# Design review of a nanobody against a Deinococcus DUF402 protein

An arginine, following a histidine and a proline in a surface loop, stood out at the site where this nanobody met its target, a DUF402 domain-containing protein from Deinococcus. All structures and binding effects here were computed, not measured.

Target sequence: MHSVKVERHDTLRRQHHTNTGIREVDFYREHDHGLYVARPFYGHPRIAYWQAHLLPALGVQLCRYTLHGGRRDFDYYLDIARIRQEDGLWEMRDLYLDVVLWEGVRAEILDTDELLEARRAQFVSEEEALYAVERAHVILNQLAQHAYRPQEWLRAQGIVLEWREPVLA

Starting nanobody: QVQLQESGGGLVQAGGSLRLSCAASERISRTAATGWYRQAPGKEREFVATIDSSDDTDYADSVKGRFTISRDNAKNTVYLQMNSLKPEDTAVYYCAAGRIVKNPDDVYWGQGTQVTVSS

Co-folded model of the target and the binder:
Amino acid sequence: MHSVKVERHDTLRRQHHTNTGIREVDFYREHDHGLYVARPFYGHPRIAYWQAHLLPALGVQLCRYTLHGGRRDFDYYLDIARIRQEDGLWEMRDLYLDVVLWEGVRAEILDTDELLEARRAQFVSEEEALYAVERAHVILNQLAQHAYRPQEWLRAQGIVLEWREPVLA
Amino acid sequence: QVQLQESGGGLVQAGGSLRLSCAASERISRTAATGWYRQAPGKEREFVATIDSSDDTDYADSVKGRFTISRDNAKNTVYLQMNSLKPEDTAVYYCAAGRIVKNPDDVYWGQGTQVTVSS
Repeated sequence: MHSVKVERHDTLRRQHHTNTGIREVDFYREHDHGLYVARPFYGHPRIAYWQAHLLPALGVQLCRYTLHGGRRDFDYYLDIARIRQEDGLWEMRDLYLDVVLWEGVRAEILDTDELLEARRAQFVSEEEALYAVERAHVILNQLAQHAYRPQEWLRAQGIVLEWREPVLA
Repeated sequence: QVQLQESGGGLVQAGGSLRLSCAASERISRTAATGWYRQAPGKEREFVATIDSSDDTDYADSVKGRFTISRDNAKNTVYLQMNSLKPEDTAVYYCAAGRIVKNPDDVYWGQGTQVTVSS
């Protein structure tokens, strides 16, 4: 059980401030629907590269990972989050719930027990807990309505996202 | 918090073998991967090998065919079998563990074990 993870992006300095340190970022791009970020995961035993779109209106950070090899277990990872920005500084409050997406196949909500424990410990407000539950379930239902295809789900909301091909060693 | 401890390093002649161990202080999440990195003097830390909870493995090109990573879940331990060692394999070897789906920036590192391959 842990307090709310809060991460920050300084798009001017190209820095991602995580709980475990400041990471240099290869690319930031602010767009009409949020923020695109791409960077390596230096030292991670499985993840080589990370790309994400922070989408405040949807309450989600939509992630794609590039692995060091092996079979990909999932295609997308969605962090349910409260996201805000001011003048190129972005803040992401990770509200415990996540959605794992196997494109074209299925999606699953994860970590409901962690959210409930965090609420009981008052690490999150009632408003944030209700927001997280509402966002996760709406997203899950919408993904199902679009056959678990995230581009179709987003296009139905007028959103088209761009992803880069990461440079791998 | 999970603590990782490497062991099994030492001095070995070229062509020899060593087996490194990475012991975790408690069972790591079933969504976690464990791997090995190495760092030679004056160089950046580089990826060596990884194994995940499904026993899927991968290796750096420089060690494929010579190194094998494996896991013993009963002991919370990951092994790196290093065969046909070369002087270029000389480095401090670090064990790392991290989740794939949850808090992936929370990577745990061991303190490292020295491997020296003499010609």

Numbering is sequential along each chain, not by an antibody scheme. Edited residues are always the binder's.

Trial 1. In p.Ile51Glu/p.Thr57Asn/p.Val107Ser, the old Ile51 had grazed target Arg46, Thr57 had no lasting contact, and Val107 had rested on target His44. With these edits, the binder's hold was predicted to loosen. No reliable pose emerged, so lost hydrophobic packing was only a possible cause.

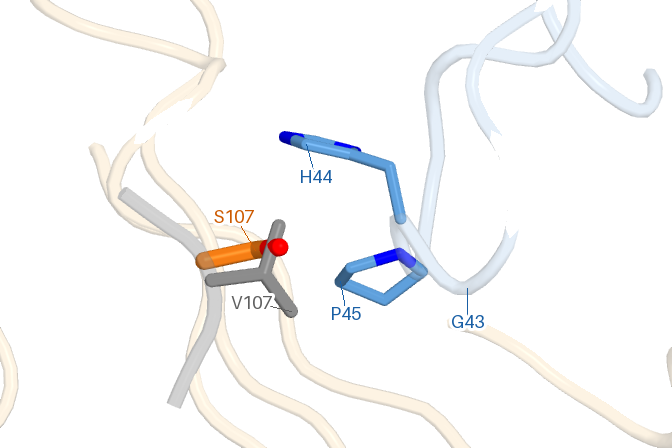
Close-up of p.Val107Ser by target His44 and Pro45, with the old side chain gray, the new one orange and target residues blue. Only one of the repeated predictions is pictured each time, with dashes for its possible hydrogen bonds; the discussion ignores those that don't recur across predictions.

Trial 2. The pair p.Asp52Trp/p.Gly98Ala replaced a CDR2 aspartate salt-bridged to target Arg46 and a CDR3 glycine skimming target His44 and Pro45. Compared with the working design, it was predicted to reduce affinity. The variant could not be placed confidently; losing the charge pair may have contributed.

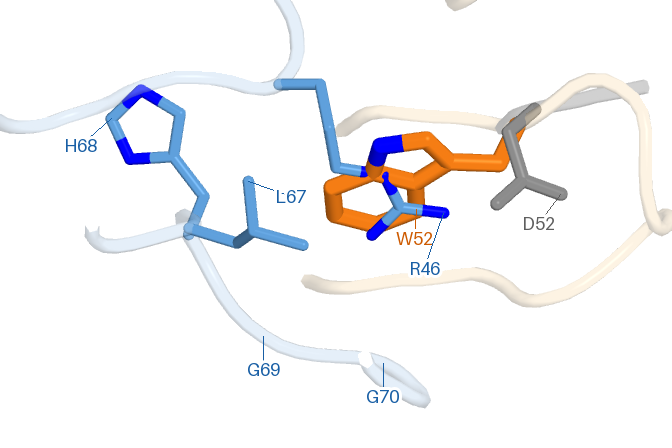
The p.Asp52Trp variant laid onto the earlier pose, near target Arg46 and His68.

Trial 3. The single edit p.Asp105Phe removed a CDR3 carboxylate that paired with target Arg23 and Arg39, despite lying near Glu7. The aspartate also packed against target Thr18 and Phe41. The computed verdict was a loss. No dependable pose remained, suggesting that an aromatic ring could not substitute for charge beside these arginines.

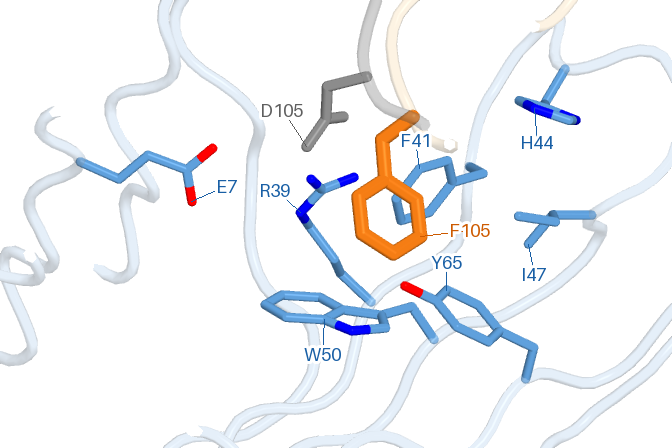
The p.Asp105Phe variant laid onto the earlier pose, near target Glu7, Arg39 and Phe41.

Trial 4. Before p.Val101Gly, the CDR3 valine lay against target Phe74 and Tyr77, its backbone hydrogen-bonded to the latter. With glycine introduced, predicted affinity rose, and the edit was kept. The backbone now bonded to target Tyr65, and binder Ile100 gained target Ile47. Glycine's flexibility perhaps let the loop settle better.

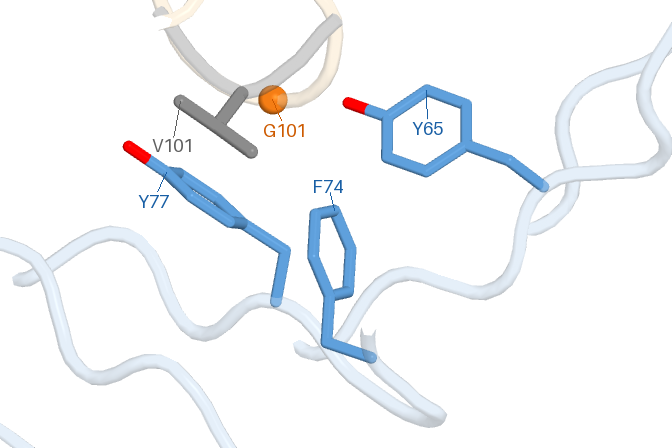
The p.Val101Gly edit among target Tyr65, Phe74 and Tyr77.

Trial 5. Next, p.Ala97Asp/p.Lys102His/p.Asp105Trp changed an alanine brushing target Pro45, a lysine salt-bridged to target Asp98, Asp111 and Glu114, and the arginine-paired aspartate. In the model, it seemed to hurt binding badly. The pose was unresolved, plausibly because complementary charge was removed from both an acidic and a basic patch.

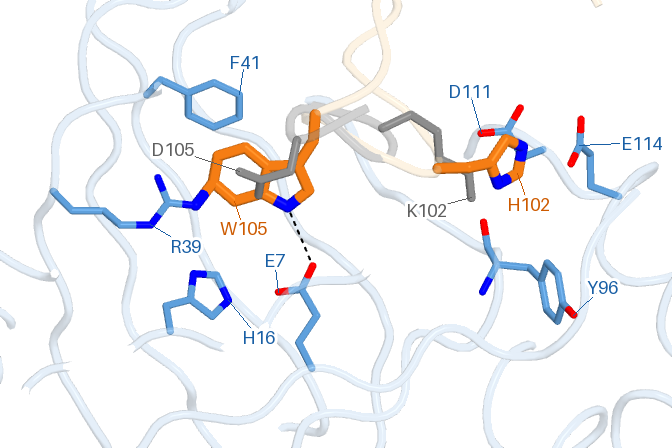
The p.Lys102His/p.Asp105Trp edits with target Arg39, Asp111 and Glu114.

Trial 6. Ahead of p.Ala96Ile/p.Arg99Thr, Ala96 touched target Pro45, and Arg99 hydrogen-bonded through its backbone to target His44. The predicted hold stayed about the same, and neither edit was kept. Ile96 extended its contact to target Gly43 and His44, while binder Tyr37 lost Pro45, possibly an even trade. Thr99 retained the backbone bond, which needed no particular side chain.

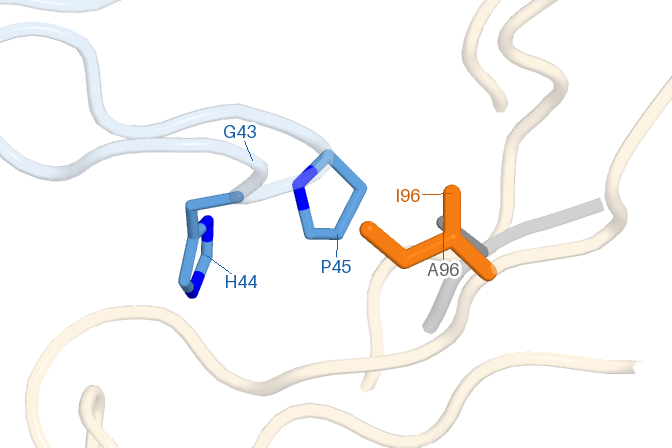
The p.Ala96Ile edit against target Gly43, His44 and Pro45.

Trial 7. With p.Thr50Tyr/p.Asp105Leu, the binder exchanged a CDR2 threonine resting on target Arg46 and the aspartate facing target Arg23 and Arg39. This was predicted to reduce affinity greatly. No credible pose resulted. Leucine resembles aspartate in shape but lacks its charge, a likely cost, though tyrosine's bulk may also have mattered.

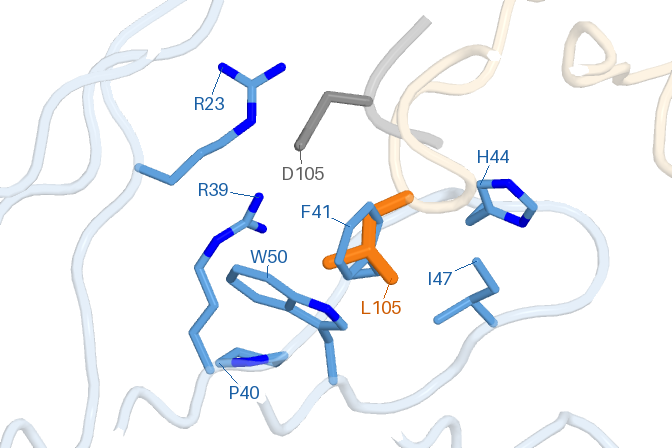
The p.Asp105Leu edit laid onto the earlier pose, near target Arg23, Arg39 and Phe41.

Trial 8. The set p.Asp56Ile/p.Pro104Met/p.Val107Ile replaced an aspartate paired with target Arg71, a proline against target Phe41, and a valine on target His44 and Pro45. The computed verdict was a heavy loss. Placement was uncertain; a broken salt bridge, a less rigid CDR3 or crowding could each have been responsible.

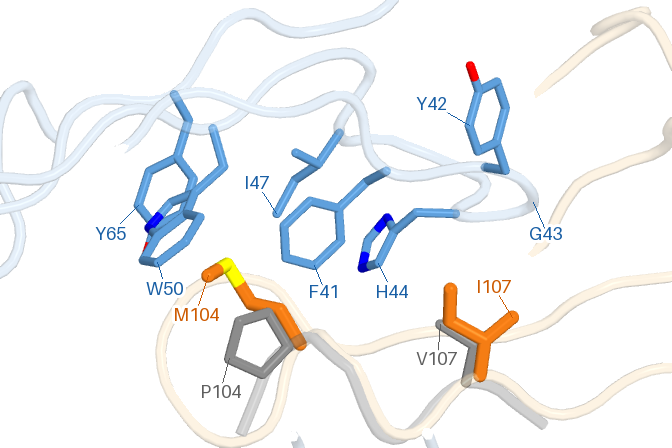
The p.Pro104Met/p.Val107Ile edits near target Phe41, His44 and Tyr65.

Trial 9. In p.Asp58Glu/p.Asp105Ser, the original Asp58 of CDR2 had met target Gly69 and Gly70, and Asp105 the target's arginine pair. With both edits introduced, predicted affinity fell sharply. No trustworthy pose was found. Suspicion fell on serine, which is polar but cannot form salt bridges.

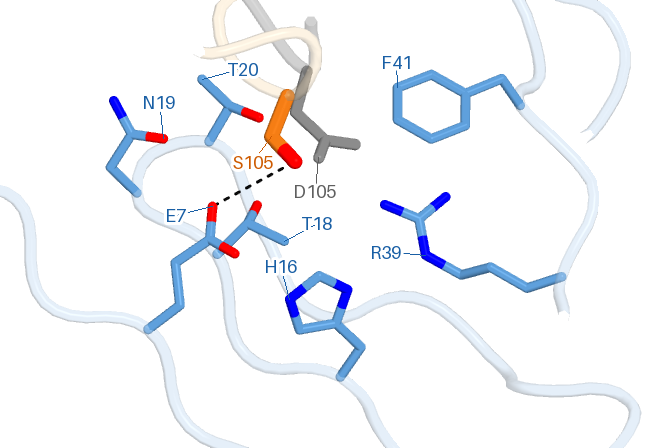
The p.Asp105Ser edit near target Thr18, Thr20 and Arg39.

Trial 10. The edits p.Gly35Met/p.Thr50Tyr/p.Pro104Phe enlarged a CDR1 glycine just reaching target Pro45, the threonine on target Arg46 and the proline on target Phe41. Modelled binding seemed to suffer severely. The complex had no clear arrangement, perhaps because these positions lacked room.

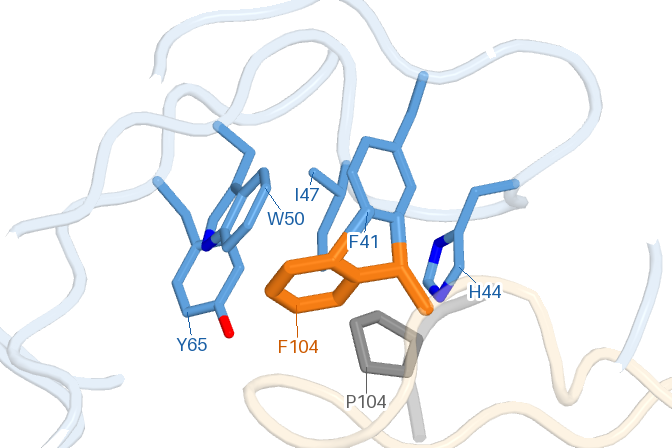
The p.Pro104Phe edit among target Phe41, Ile47 and Tyr65.

Trial 11. Before p.Ala33Asn/p.Ile100Val, Ala33 of CDR1 touched target Arg46, and Ile100 sat among target Arg46, Ile47, Tyr65, Leu67 and Phe74. With both edits present, the predicted hold tightened, and they joined the working design. Both positions kept their partners, and binder Tyr37 regained target Gly43. Such similar contacts did not clearly explain the gain.

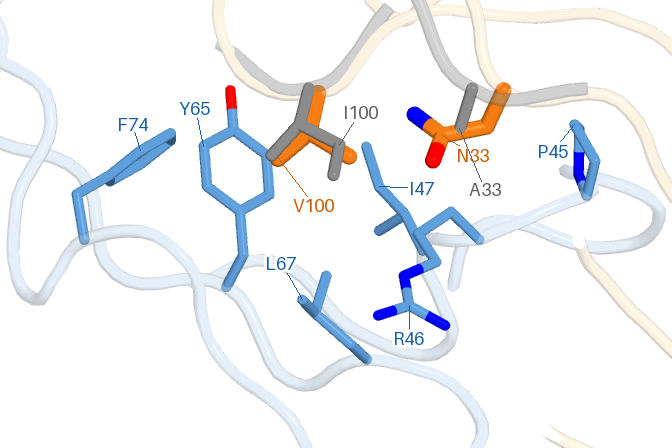
The p.Ala33Asn/p.Ile100Val edits with target Arg46, Ile47 and Phe74.

Trial 12. The pair p.Asp58Thr/p.Lys102Leu replaced the aspartate on target Gly69 and the lysine in the target's acidic cluster. It was predicted to reduce affinity steeply. No convincing pose survived. Leucine offers carboxylates no countercharge, a likely cause, although it was not tested alone.

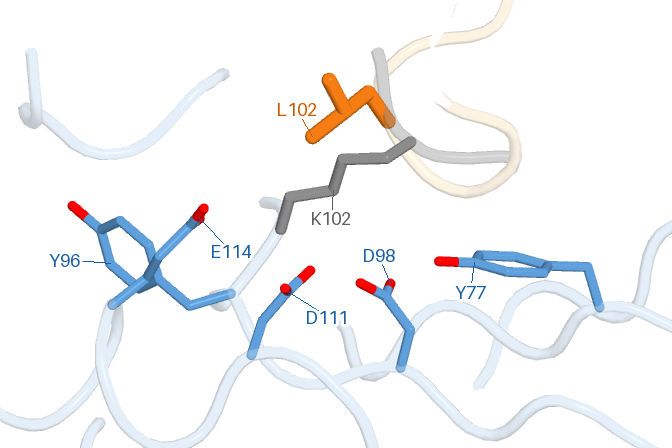
The p.Lys102Leu edit near target Asp98, Asp111 and Glu114.

Trial 13. In CDR2, p.Asp56Asn/p.Thr57Ala changed an aspartate by then only grazing target Arg71 and a threonine without a steady partner. The computed verdict was a gain, and both were kept. Asn56 packed against Arg71, binder Asp52 and Asp58 formed salt bridges to it, and Asp58 also paired with target Arg46. Thinning the loop's crowded negative charge may have let the remaining acids align better.

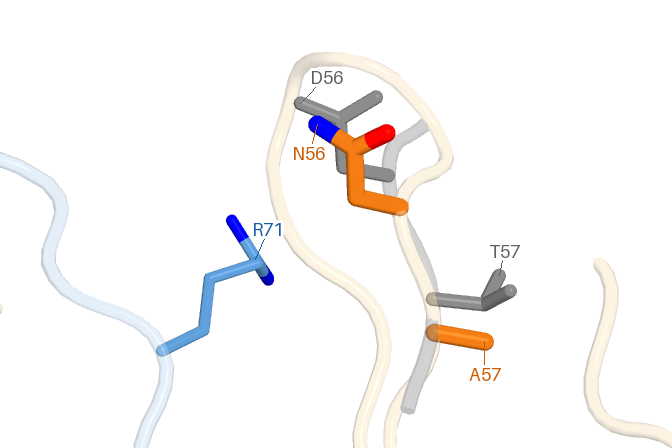
The p.Asp56Asn/p.Thr57Ala edits beside target Arg71.

Trial 14. Before p.Lys102Asn/p.Asn103Thr, Lys102 engaged the target's acidic cluster and Tyr96 backbone, while Asn103 hydrogen-bonded to target Lys5. With the edits introduced, predicted affinity dropped far below the working design's. The pose was indeterminate, and the missing positive charge was again a plausible cause.

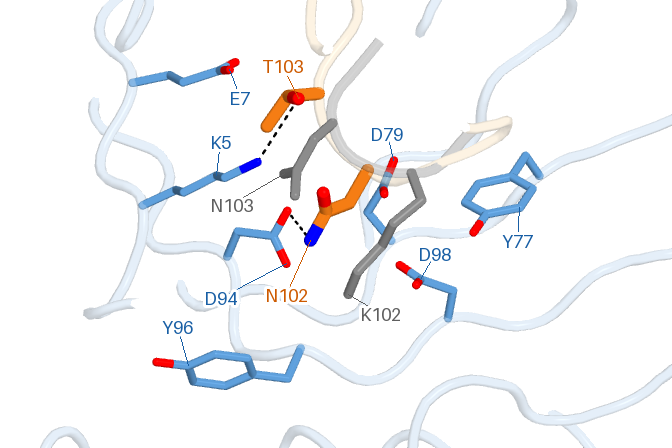
The p.Lys102Asn/p.Asn103Thr edits near target Lys5, Tyr96 and Asp98.

Trial 15. The set p.Asp58Glu/p.Ala96Val/p.Asp106Thr altered an aspartate bridging target Arg46 and Arg71, the alanine on target Pro45, and an aspartate hydrogen-bonded to target Asn19. It seemed to help modelled binding and was carried forward. Glu58 kept Arg71 but released Arg46, while Val96 and Thr106 kept their predecessors' partners. No single edit could be credited, but the result suggested that serine had caused trial 9's loss.

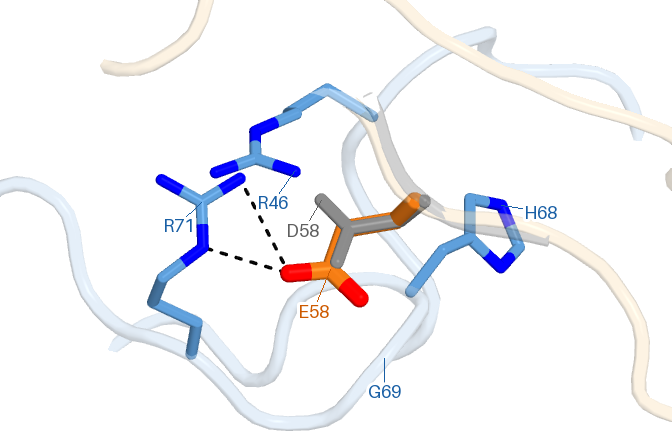
The p.Asp58Glu edit with target Arg46, Gly69 and Arg71.

Trial 16. In p.Asn33Tyr/p.Glu58Asp/p.Val96Leu, the outgoing Asn33 had touched target Arg46, Glu58 target Gly69 and Arg71, and Val96 target Pro45. The binder's hold was predicted to loosen. Tyr33 and Leu96 kept those partners and Asp58 bridged both arginines, but framework Tyr37 lost target Gly43 and His44. Added bulk may have displaced it.

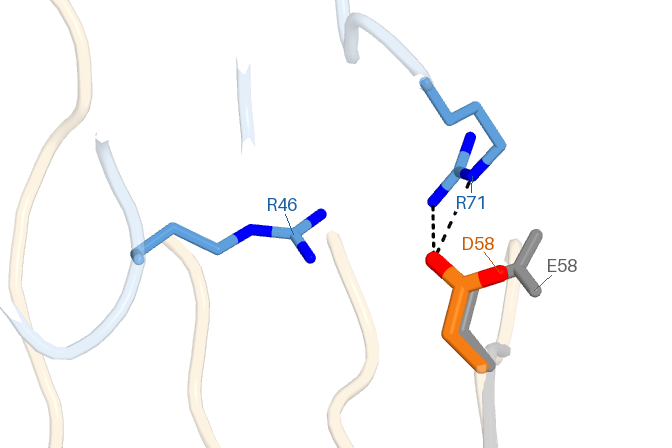
The p.Glu58Asp edit by target Arg46 and Arg71, with the old binder laid onto the new pose.

Trial 17. The pair p.Ala57Phe/p.Val96Met replaced an alanine brushing target Arg71 and the valine on target Pro45. Against the working design, it was predicted to reduce affinity greatly. Phe57 found no steady partner, and Met96 stayed on Pro45. Despite new CDR3 contacts with target Tyr65, binder Tyr37 again lost target Gly43 and His44, suggesting that longer side chains at 96 disturbed it.

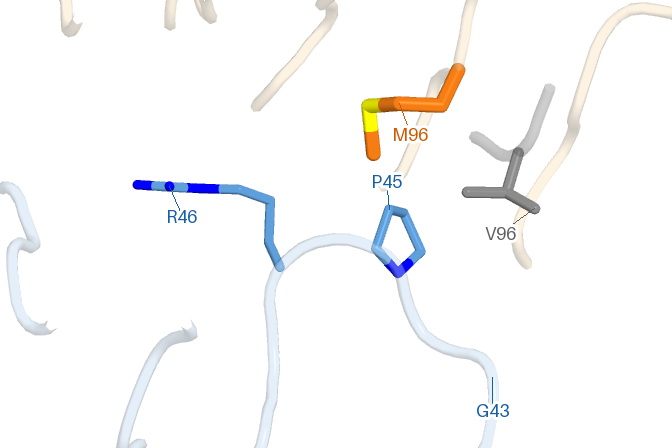
The p.Val96Met edit near target Gly43, Pro45 and Arg46.

The best design was that of trial 15, predicted to bind far better than the start, with a confidently modelled interface. It carried p.Ala33Asn/p.Asp56Asn/p.Thr57Ala/p.Asp58Glu/p.Ala96Val/p.Ile100Val/p.Val101Gly/p.Asp106Thr.

Final nanobody: QVQLQESGGGLVQAGGSLRLSCAASERISRTANTGWYRQAPGKEREFVATIDSSDNAEYADSVKGRFTISRDNAKNTVYLQMNSLKPEDTAVYYCVAGRVGKNPDTVYWGQGTQVTVSS

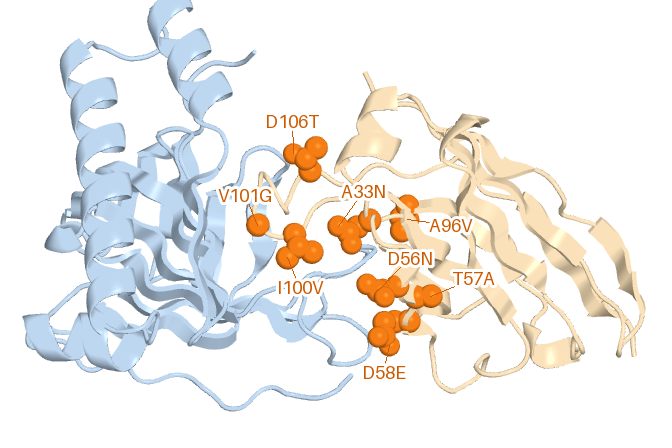
The final complex, with the target pale blue, the binder pale orange and side chains differing from the start as orange spheres.

The predictions favored a CDR3 matched to the target's charges: Asp105 facing target Arg23 and Arg39, and Lys102 facing target Asp98, Asp111 and Glu114. Every variant lacking either fared worse, although only Asp105 was changed alone. They also favored valine at 100 in the target's hydrophobic patch, glycine at 101, proline at 104 against target Phe41, and a compact residue such as valine at 96. In CDR2, the preferred combination was acids at 52 and 58 with neutral Asn56, all around target Arg71. Bulky replacements at binder positions 50, 52 and 104 appeared only in losing combinations and looked best avoided, as did anything drawing binder Tyr37 away from target His44.